# Editing a minibinder against a Streptomyces SsgA family regulator

The target is an SsgA family sporulation/cell division regulator from Streptomyces.

Target sequence: MQLLLGPDEAVPVAGRFSYRSDRPYEVEVAFISRGRTVATWLFARELLLAGLHGEAGEGDVRVWPFRRPGEPRRVHIELSTDDSICELSVRASELTPWLEQTAAIVPPGHEGHYLDLDTHLARLLAGKC

Starting binder: SMSYEEFMERAKELVKEIKEAKTKEEKIEALKKLIEHLKKYGKGYPYIPEYVYYFEGYLKYLQ

Predicted starting complex, target first:
């Protein structure tokens, strides 16, 4: 995964994408530096799926496909905070198979079958994930 | 500012409203209140955003 600093500037960053069927609408990206998670972001899975094929945005996150001639296809992710914008670039060849694995676990449009409101209300009140 | 105890006590009240809702519309409104509470006062607790995403997804499912 790359952090984009400008039109021709990028640095590699370590990232971990996580998906759980008991949280079927969301994806977590953990940014890792020196073996430690330094930031986490939650995305709607639908936003990442849509961003494979065209520009999509929700709240502080924008996702779109990107390709230069002669280069591998990438997906760009823009993360906005109050004071800053961060742009990330992921190879489509890495992101697409991972999203397909999540779709095999919970097919898009079928997320409702994996919801358990009472369980998550209880976890909230217990102070647990 | 709201303490963690006050934050959780209000959350318990809103969960009770959700569980006691008699119609789908009442459940939707109670769930919206819980989501707003978590967004407004829960930003300082690292696991709260996961619940916001989850409950917003559930709200879309209900609607």
């Amino acid at each position: 995964m790359q952090l984009l600093l400008g039109p021709d500037e990028a640095v590699p960053v370590a990232g971990r994408f996580s998906y759980r069927s008991d949280r079927p609408y969301e994806v977590e990206v953990a940014f890792i530096s020196r073996g430690r998670t330094v930031a986490t972001w939650l995305f709607a899975r639908e936003l990442l799926l849509a961003g494979l094929h065209g520009e999509a945005g929700e709240g502080d996150v924008r996702v779109w496909p990107f390709r230069r001639p002669g280069e591998p296809r990438r997906v760009h992710i823009e993360l906005s905070t109050d004071d800053s914008i961060c742009e990330l670039s992921v190879r489509a060849s890495e992101l697409t198979p991972w999203l397909e694995q999540t779709a095999a676990i919970v097919p898009p449009g079928h997320e409702g079958h994996y919801l358990d409101l009472d369980t998550h209300l209880a976890r909230l009140l217990a102070g647990k994930c | 500012s709201m303490s963690y105890e006050e934050f959780m006590e209000r959350a318990k009240e809103l969960v009770k409203e959700i569980k006691e809702a008699k119609t789908k519309e009442e459940k939707i409104e109670a769930l919206k209140k819980l989501i707003e509470h978590l967004k407004k006062y829960g930003k300082g607790y690292p696991y709260i955003p996961e619940y916001v995403y989850y409950f917003e997804g559930y709200l879309k499912y209900l609607q």

All structures and binding outcomes here were predicted by computer, not measured.

## Helices 1 and 2 and the target's leucines

The first step, V15L + I18L + L34F, was predicted to bind far worse. Binder V15, I18 and L34 had together covered target L121, L124 and L125, and the variant could not be placed reliably. Added bulk may have crowded this greasy patch, though no edit can be blamed individually.

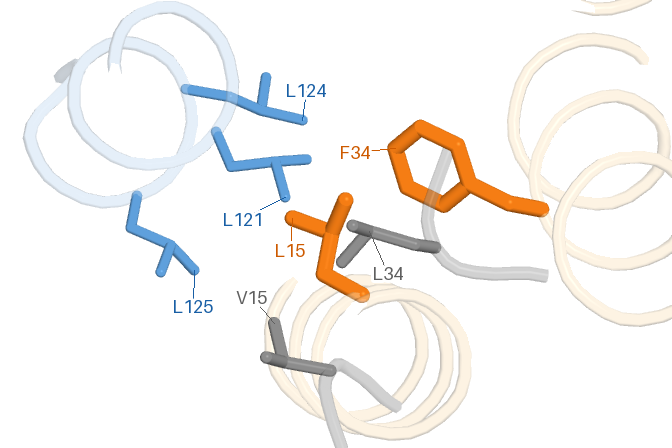
V15L and L34F by target L121, L124 and L125, with old side chains gray, new ones orange and target residues blue. Each close-up shows one of several predicted models, with close polar atoms joined by dashes; some don't hold up in repeat predictions, and the text doesn't count them.

A11->S left predicted binding about the same. Alanine and serine both only grazed target L125, so a small polar group probably had little to disturb. The starting design remained the parent sequence.

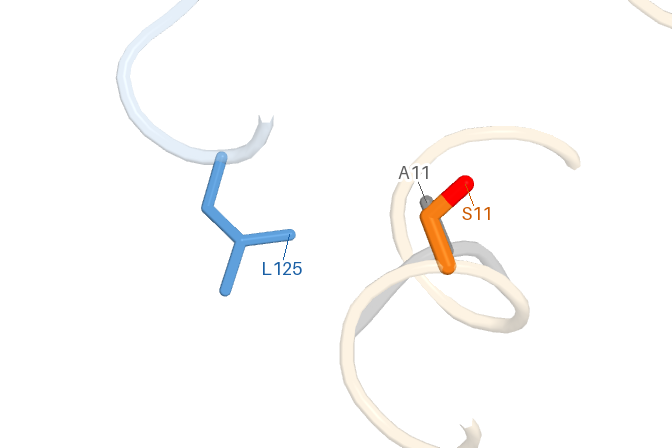
A11->S beside target L125.

## The middle and ends of helix 3

Y54L + G57K + Y58F outperformed the starting design in silico. Binder L54 kept the tyrosine's contacts with target L115 and H120, lost its hydrogen bonds and met target Y25. Where glycine had offered almost nothing, K57 lay against that same Y25 and formed a salt bridge with target E46. F58 added target G112 to its neighbors L115 and L117.

Elsewhere, binder Y53 gained a hydrogen bond to target E46, while binder E50 lost both a salt bridge to target R23 and an unfavorable approach to target E26. The new pairings with E46 plausibly helped, but the edits share the credit. This became the parent sequence.

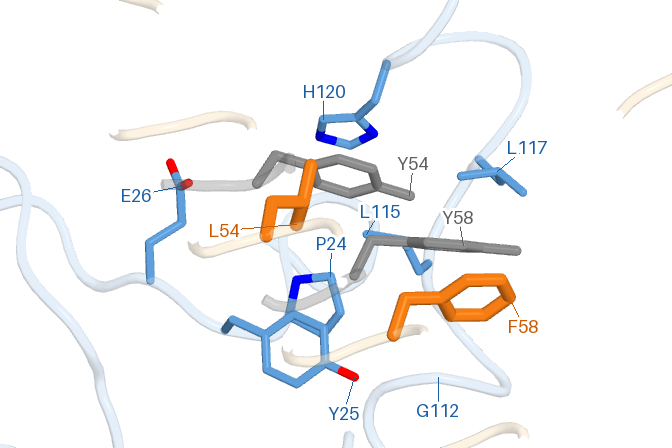
Y54->L and Y58->F among target Y25, L115, L117 and H120.

With Y61->R, predicted binding was much weaker. The tyrosine had rested on target G112 and H113, and the arginine variant had no dependable bound position. Glycine leaves backbone exposed, which a flat ring may cover better than a flexible, charged chain can.

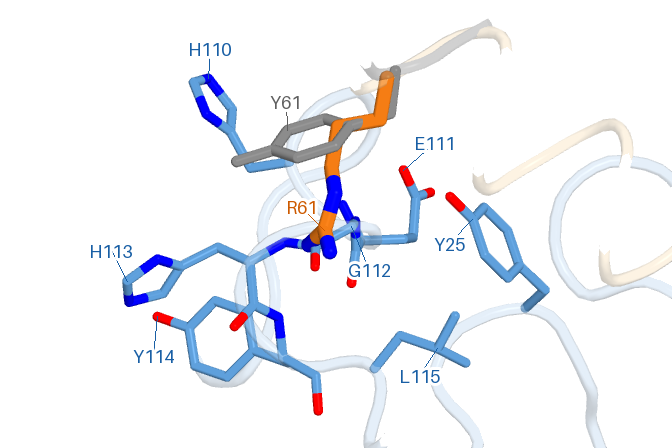
Y61->R near target G112 and H113, overlaid on the parent's pose.

Y47->M was predicted to be tolerated, with no real gain. The contact moved from target G127 to C129, and binder Y51 let go of target K128 and C129. The target's tail seemed able to accept different arrangements.

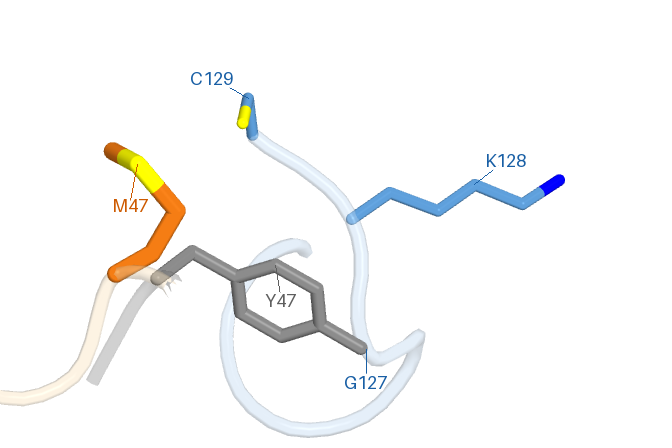
Y47->M alongside target G127, K128 and C129.

Y47F + Y51W + Y61H ranked far lower, and how it would dock was uncertain. The parent's tyrosines had touched target G127, the stretch around R123 and L124, and G112 and H113, respectively. Binder Y51 had also hydrogen-bonded to the target's backbone. All the replacements were aromatic, so simply keeping rings was not enough.

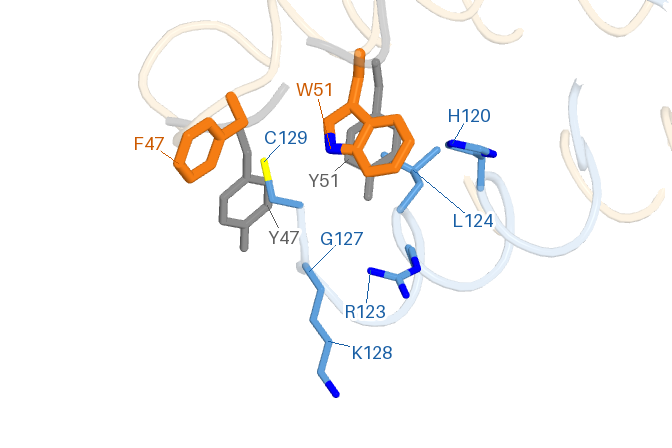
Y51->W and Y47->F near target R123, L124 and G127, overlaid on the parent's pose.

## Around the target's last helix

A11->G made no appreciable difference in silico. Like alanine and serine, glycine just skimmed target L125, suggesting that this position contributed little. The parent sequence was kept.

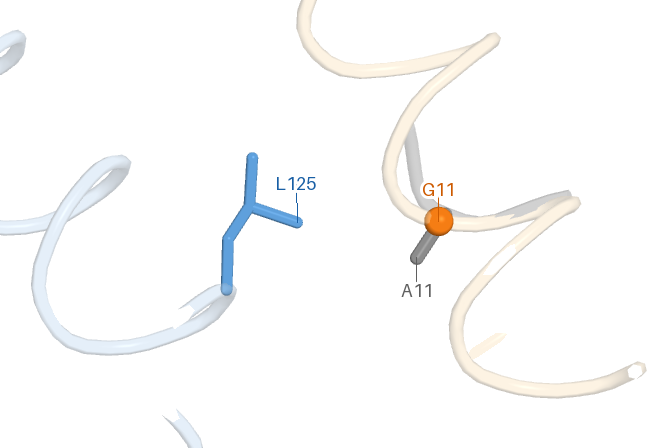
A11->G next to target L125.

F55->V was predicted to be severely damaging. The phenylalanine had nestled among target L117, H120, L121 and L124, whereas valine held no consistent contact. Its short, branched side chain was hydrophobic but probably could not reach across the site.

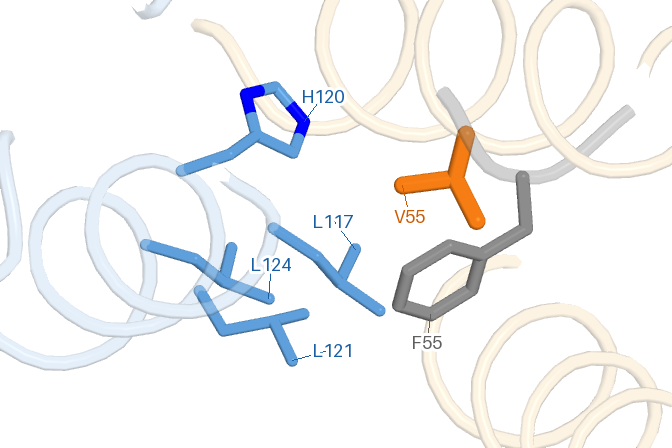
F55->V facing target L117, H120, L121 and L124.

## Helix 3 near the target's Y25, E46 and G112

Y53M + L54D + K57R underperformed badly in silico, yielding no trustworthy complex. Methionine gave up the hydroxyl that had bonded to target E46, and aspartate put a charge where leucine had met target Y25, L115 and H120. Either could have hurt. Arginine preserved the charge at binder position 57, but its own effect was not isolated.

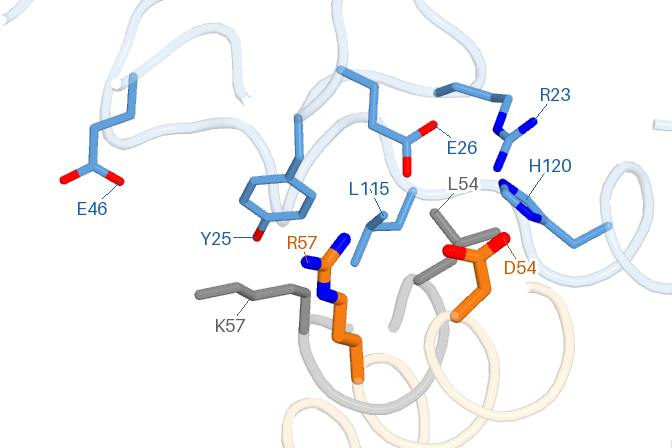
L54->D and K57->R amid target Y25, E46, L115 and H120.

Predicted binding also fell steeply for K12I + K57I + Y61L, whose placement was unresolved. Binder K12 had leaned on target L125, K57 had paired with target E46, and Y61 had covered target G112 and H113. Greasier side chains evidently did not make up for the lost charges and ring.

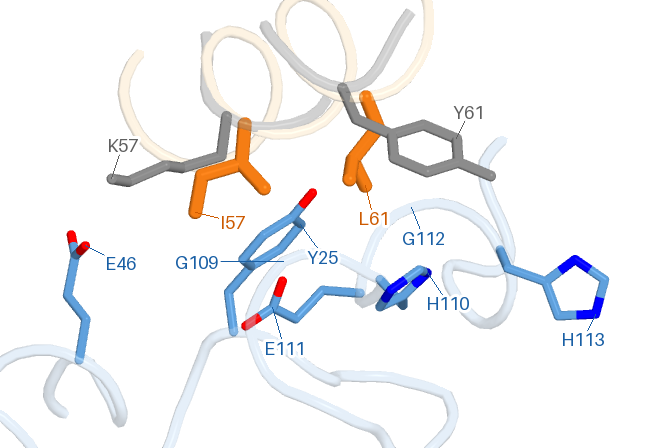
Y61->L and K57->I near target G112, H113 and E46, overlaid on the parent's pose.

A11L + L54H + F55P was predicted to bind much worse, with no clear docking position. The edits enlarged a residue at the fringe of target L125, made the contact with target L115 more polar, and removed the ring beside target L121 and L124. Proline also tends to disrupt helices, making it a likely but unproven culprit.

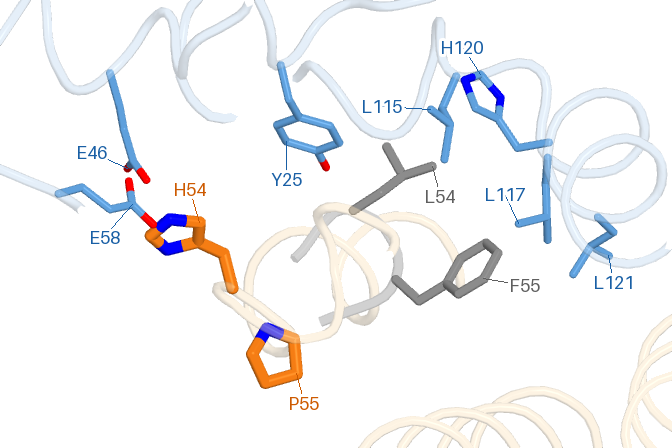
L54->H and F55->P by target L115, L117, H120 and L121, overlaid on the parent's pose.

Y53F + Y61L ranked far below the parent sequence and could not be positioned with confidence. Binder Y53 had touched target A44 and E58 and hydrogen-bonded to E46, a bond phenylalanine cannot make. Leucine meanwhile replaced the ring over target G112 and H113, so the cost of losing the hydroxyl alone remained unknown.

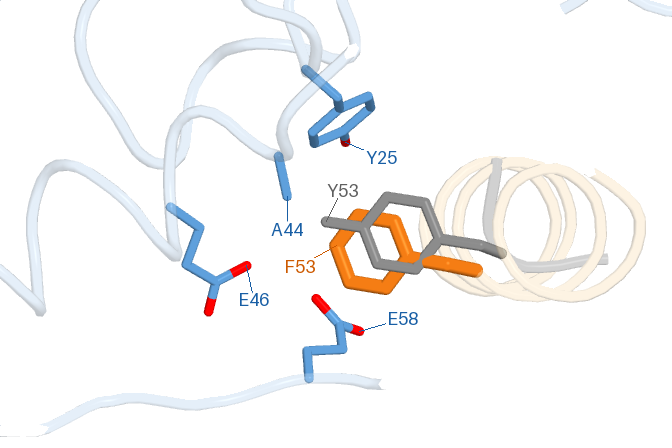
Y53->F near target A44, E46 and E58.

For K57M + Y61S, predicted binding was far weaker and the bound arrangement again unclear. Methionine resembles lysine in length but cannot form its salt bridge with target E46. Serine kept a hydroxyl, yet was probably too small to cover target G112 and H113.

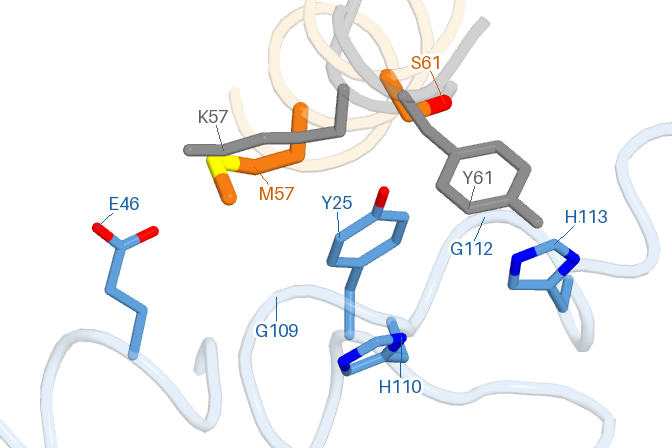
Y61->S and K57->M near target G112, H113 and E46, overlaid on the parent's pose.

## Toward the target's R123 and tail

I18L + Y51E was predicted to bind better. Binder L18 touched target L121 as isoleucine had. E51 stayed against target L124 but traded the tyrosine's hydrogen bonds to the backbone of L124 and K128 for a salt bridge with target R123. Binder K19 and Y47 also picked up target L121 and K128, respectively.

Matching the arginine's charge is an appealing explanation, although neither edit was tried alone. I18->L had also appeared in the first step, where its companions may have been the problem. Both edits entered the parent sequence.

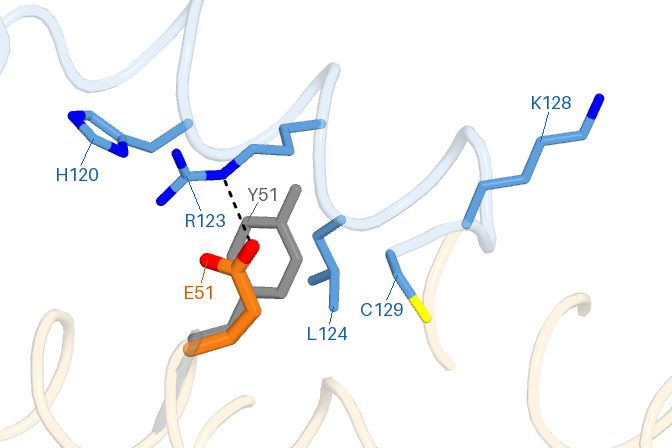
Y51->E beside target R123, L124 and K128.

Y4->F ranked about level with this new parent. A faint touch on target G127 became a contact with C129, again suggesting that the tail offered little reward. The tyrosine stayed.

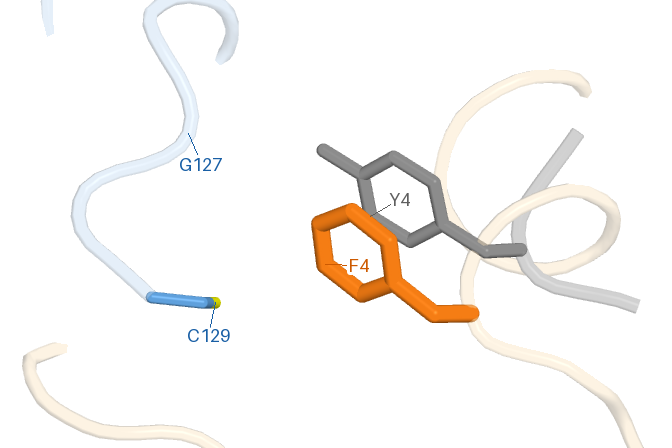
Y4->F by target G127 and C129.

E51Q + F58I underperformed in silico. Glutamine still met target L124 but lost the salt bridge to R123. Isoleucine retained target L115 and L117 while swapping G112 for Y25 and H120, and binder L54 lost target L115 and H120. Binder E50 also drew near the like-charged target D60, despite bonding to its backbone. The drop could reflect this reshuffling as much as the missing charge.

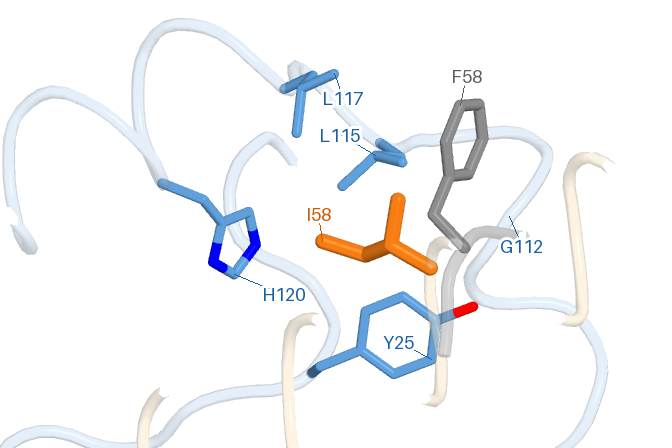
F58->I among target Y25, G112, L115, L117 and H120.

L18Y + L34I + E51A left predicted binding essentially unchanged and was not carried forward. Binder Y18 reached target L117 as well as L121, I34 loosened the contact with target L124, and A51 made no lasting contact. Binder Y47 shifted to hydrogen-bond with target H120 and lie against R123. Such gains may have offset the lost salt bridge, which was dispensable in this combination.

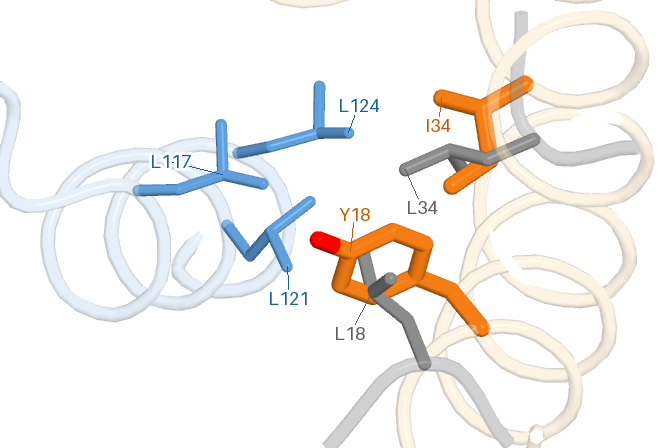
L18->Y and L34->I along target L117, L121 and L124.

## The G112 patch and the leucine face

Y61->F was predicted to be advantageous and joined the parent sequence. Phenylalanine rested on target G112 and H113 just as tyrosine had, so the contacts did not explain the gain. Perhaps the site favored a six-membered ring without a hydroxyl to accommodate, which would also fit the poor showing of variants with arginine, histidine, leucine or serine here.

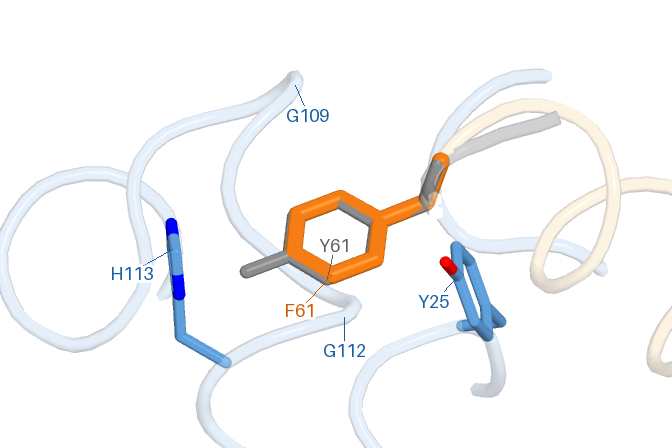
Y61->F against target G112 and H113.

L38I + F55M ranked much lower. Binder I38 still touched target L124, but M55 sustained none of the ring's contacts with target L117, H120, L121 and L124. Binder K19 and L34 also lost their hold on the target's leucines, though E51 gained a hydrogen bond to target H120. Given the earlier valine result, losing F55 was the likelier cause.

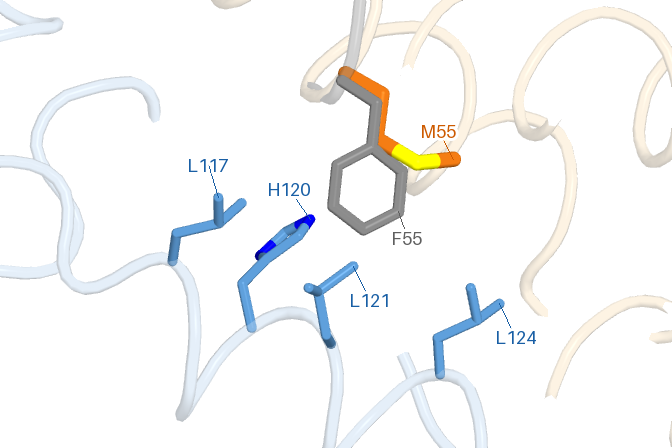
F55->M opposite target L117, H120, L121 and L124.

## What this target wants from a binder

The best design carried I18L + Y51E + Y54L + G57K + Y58F + Y61F. It was predicted to bind far better than the starting design, with a confidently modelled interface.

Final binder: SMSYEEFMERAKELVKELKEAKTKEEKIEALKKLIEHLKKYGKGYPYIPEEVYLFEKFLKFLQ

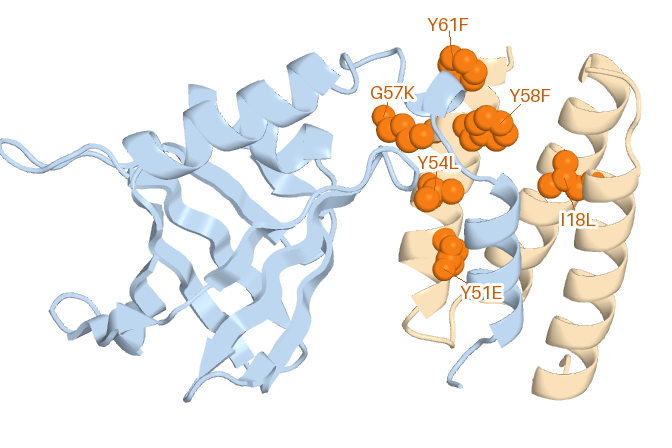
The final complex, with the target pale blue, the binder pale orange and side chains that differ from the start as orange spheres.

The predictions favor hydrophobic cover for target L117, L121, L124 and L125. Binder F55 sits at the center, supported by M8, V15, L18, L34, L38 and the long side chains of K12 and K19. Along helix 3, they favor leucine at 54 against target H120, phenylalanine at 58 over target L115 and L117, and phenylalanine at 61 over target G112 and H113. Single edits support the rings at 55 and 61, while the choices at 54 and 58 rest on combinations.

At the polar edges, the favored designs pair target E46 with the hydroxyl of binder Y53 and the positive charge of K57. An acid at binder position 51 complements target R123, although other contacts may substitute for it. Binder positions 4, 11 and 47 tolerated the single edits tried without benefiting.

The predictions argue most directly against replacing the ring at 55 with an aliphatic side chain or putting arginine at 61. More tentatively, they discourage stripping away the partners of target E46, placing an acid at 54 or proline at 55, and enlarging binder residues 15 and 34 together.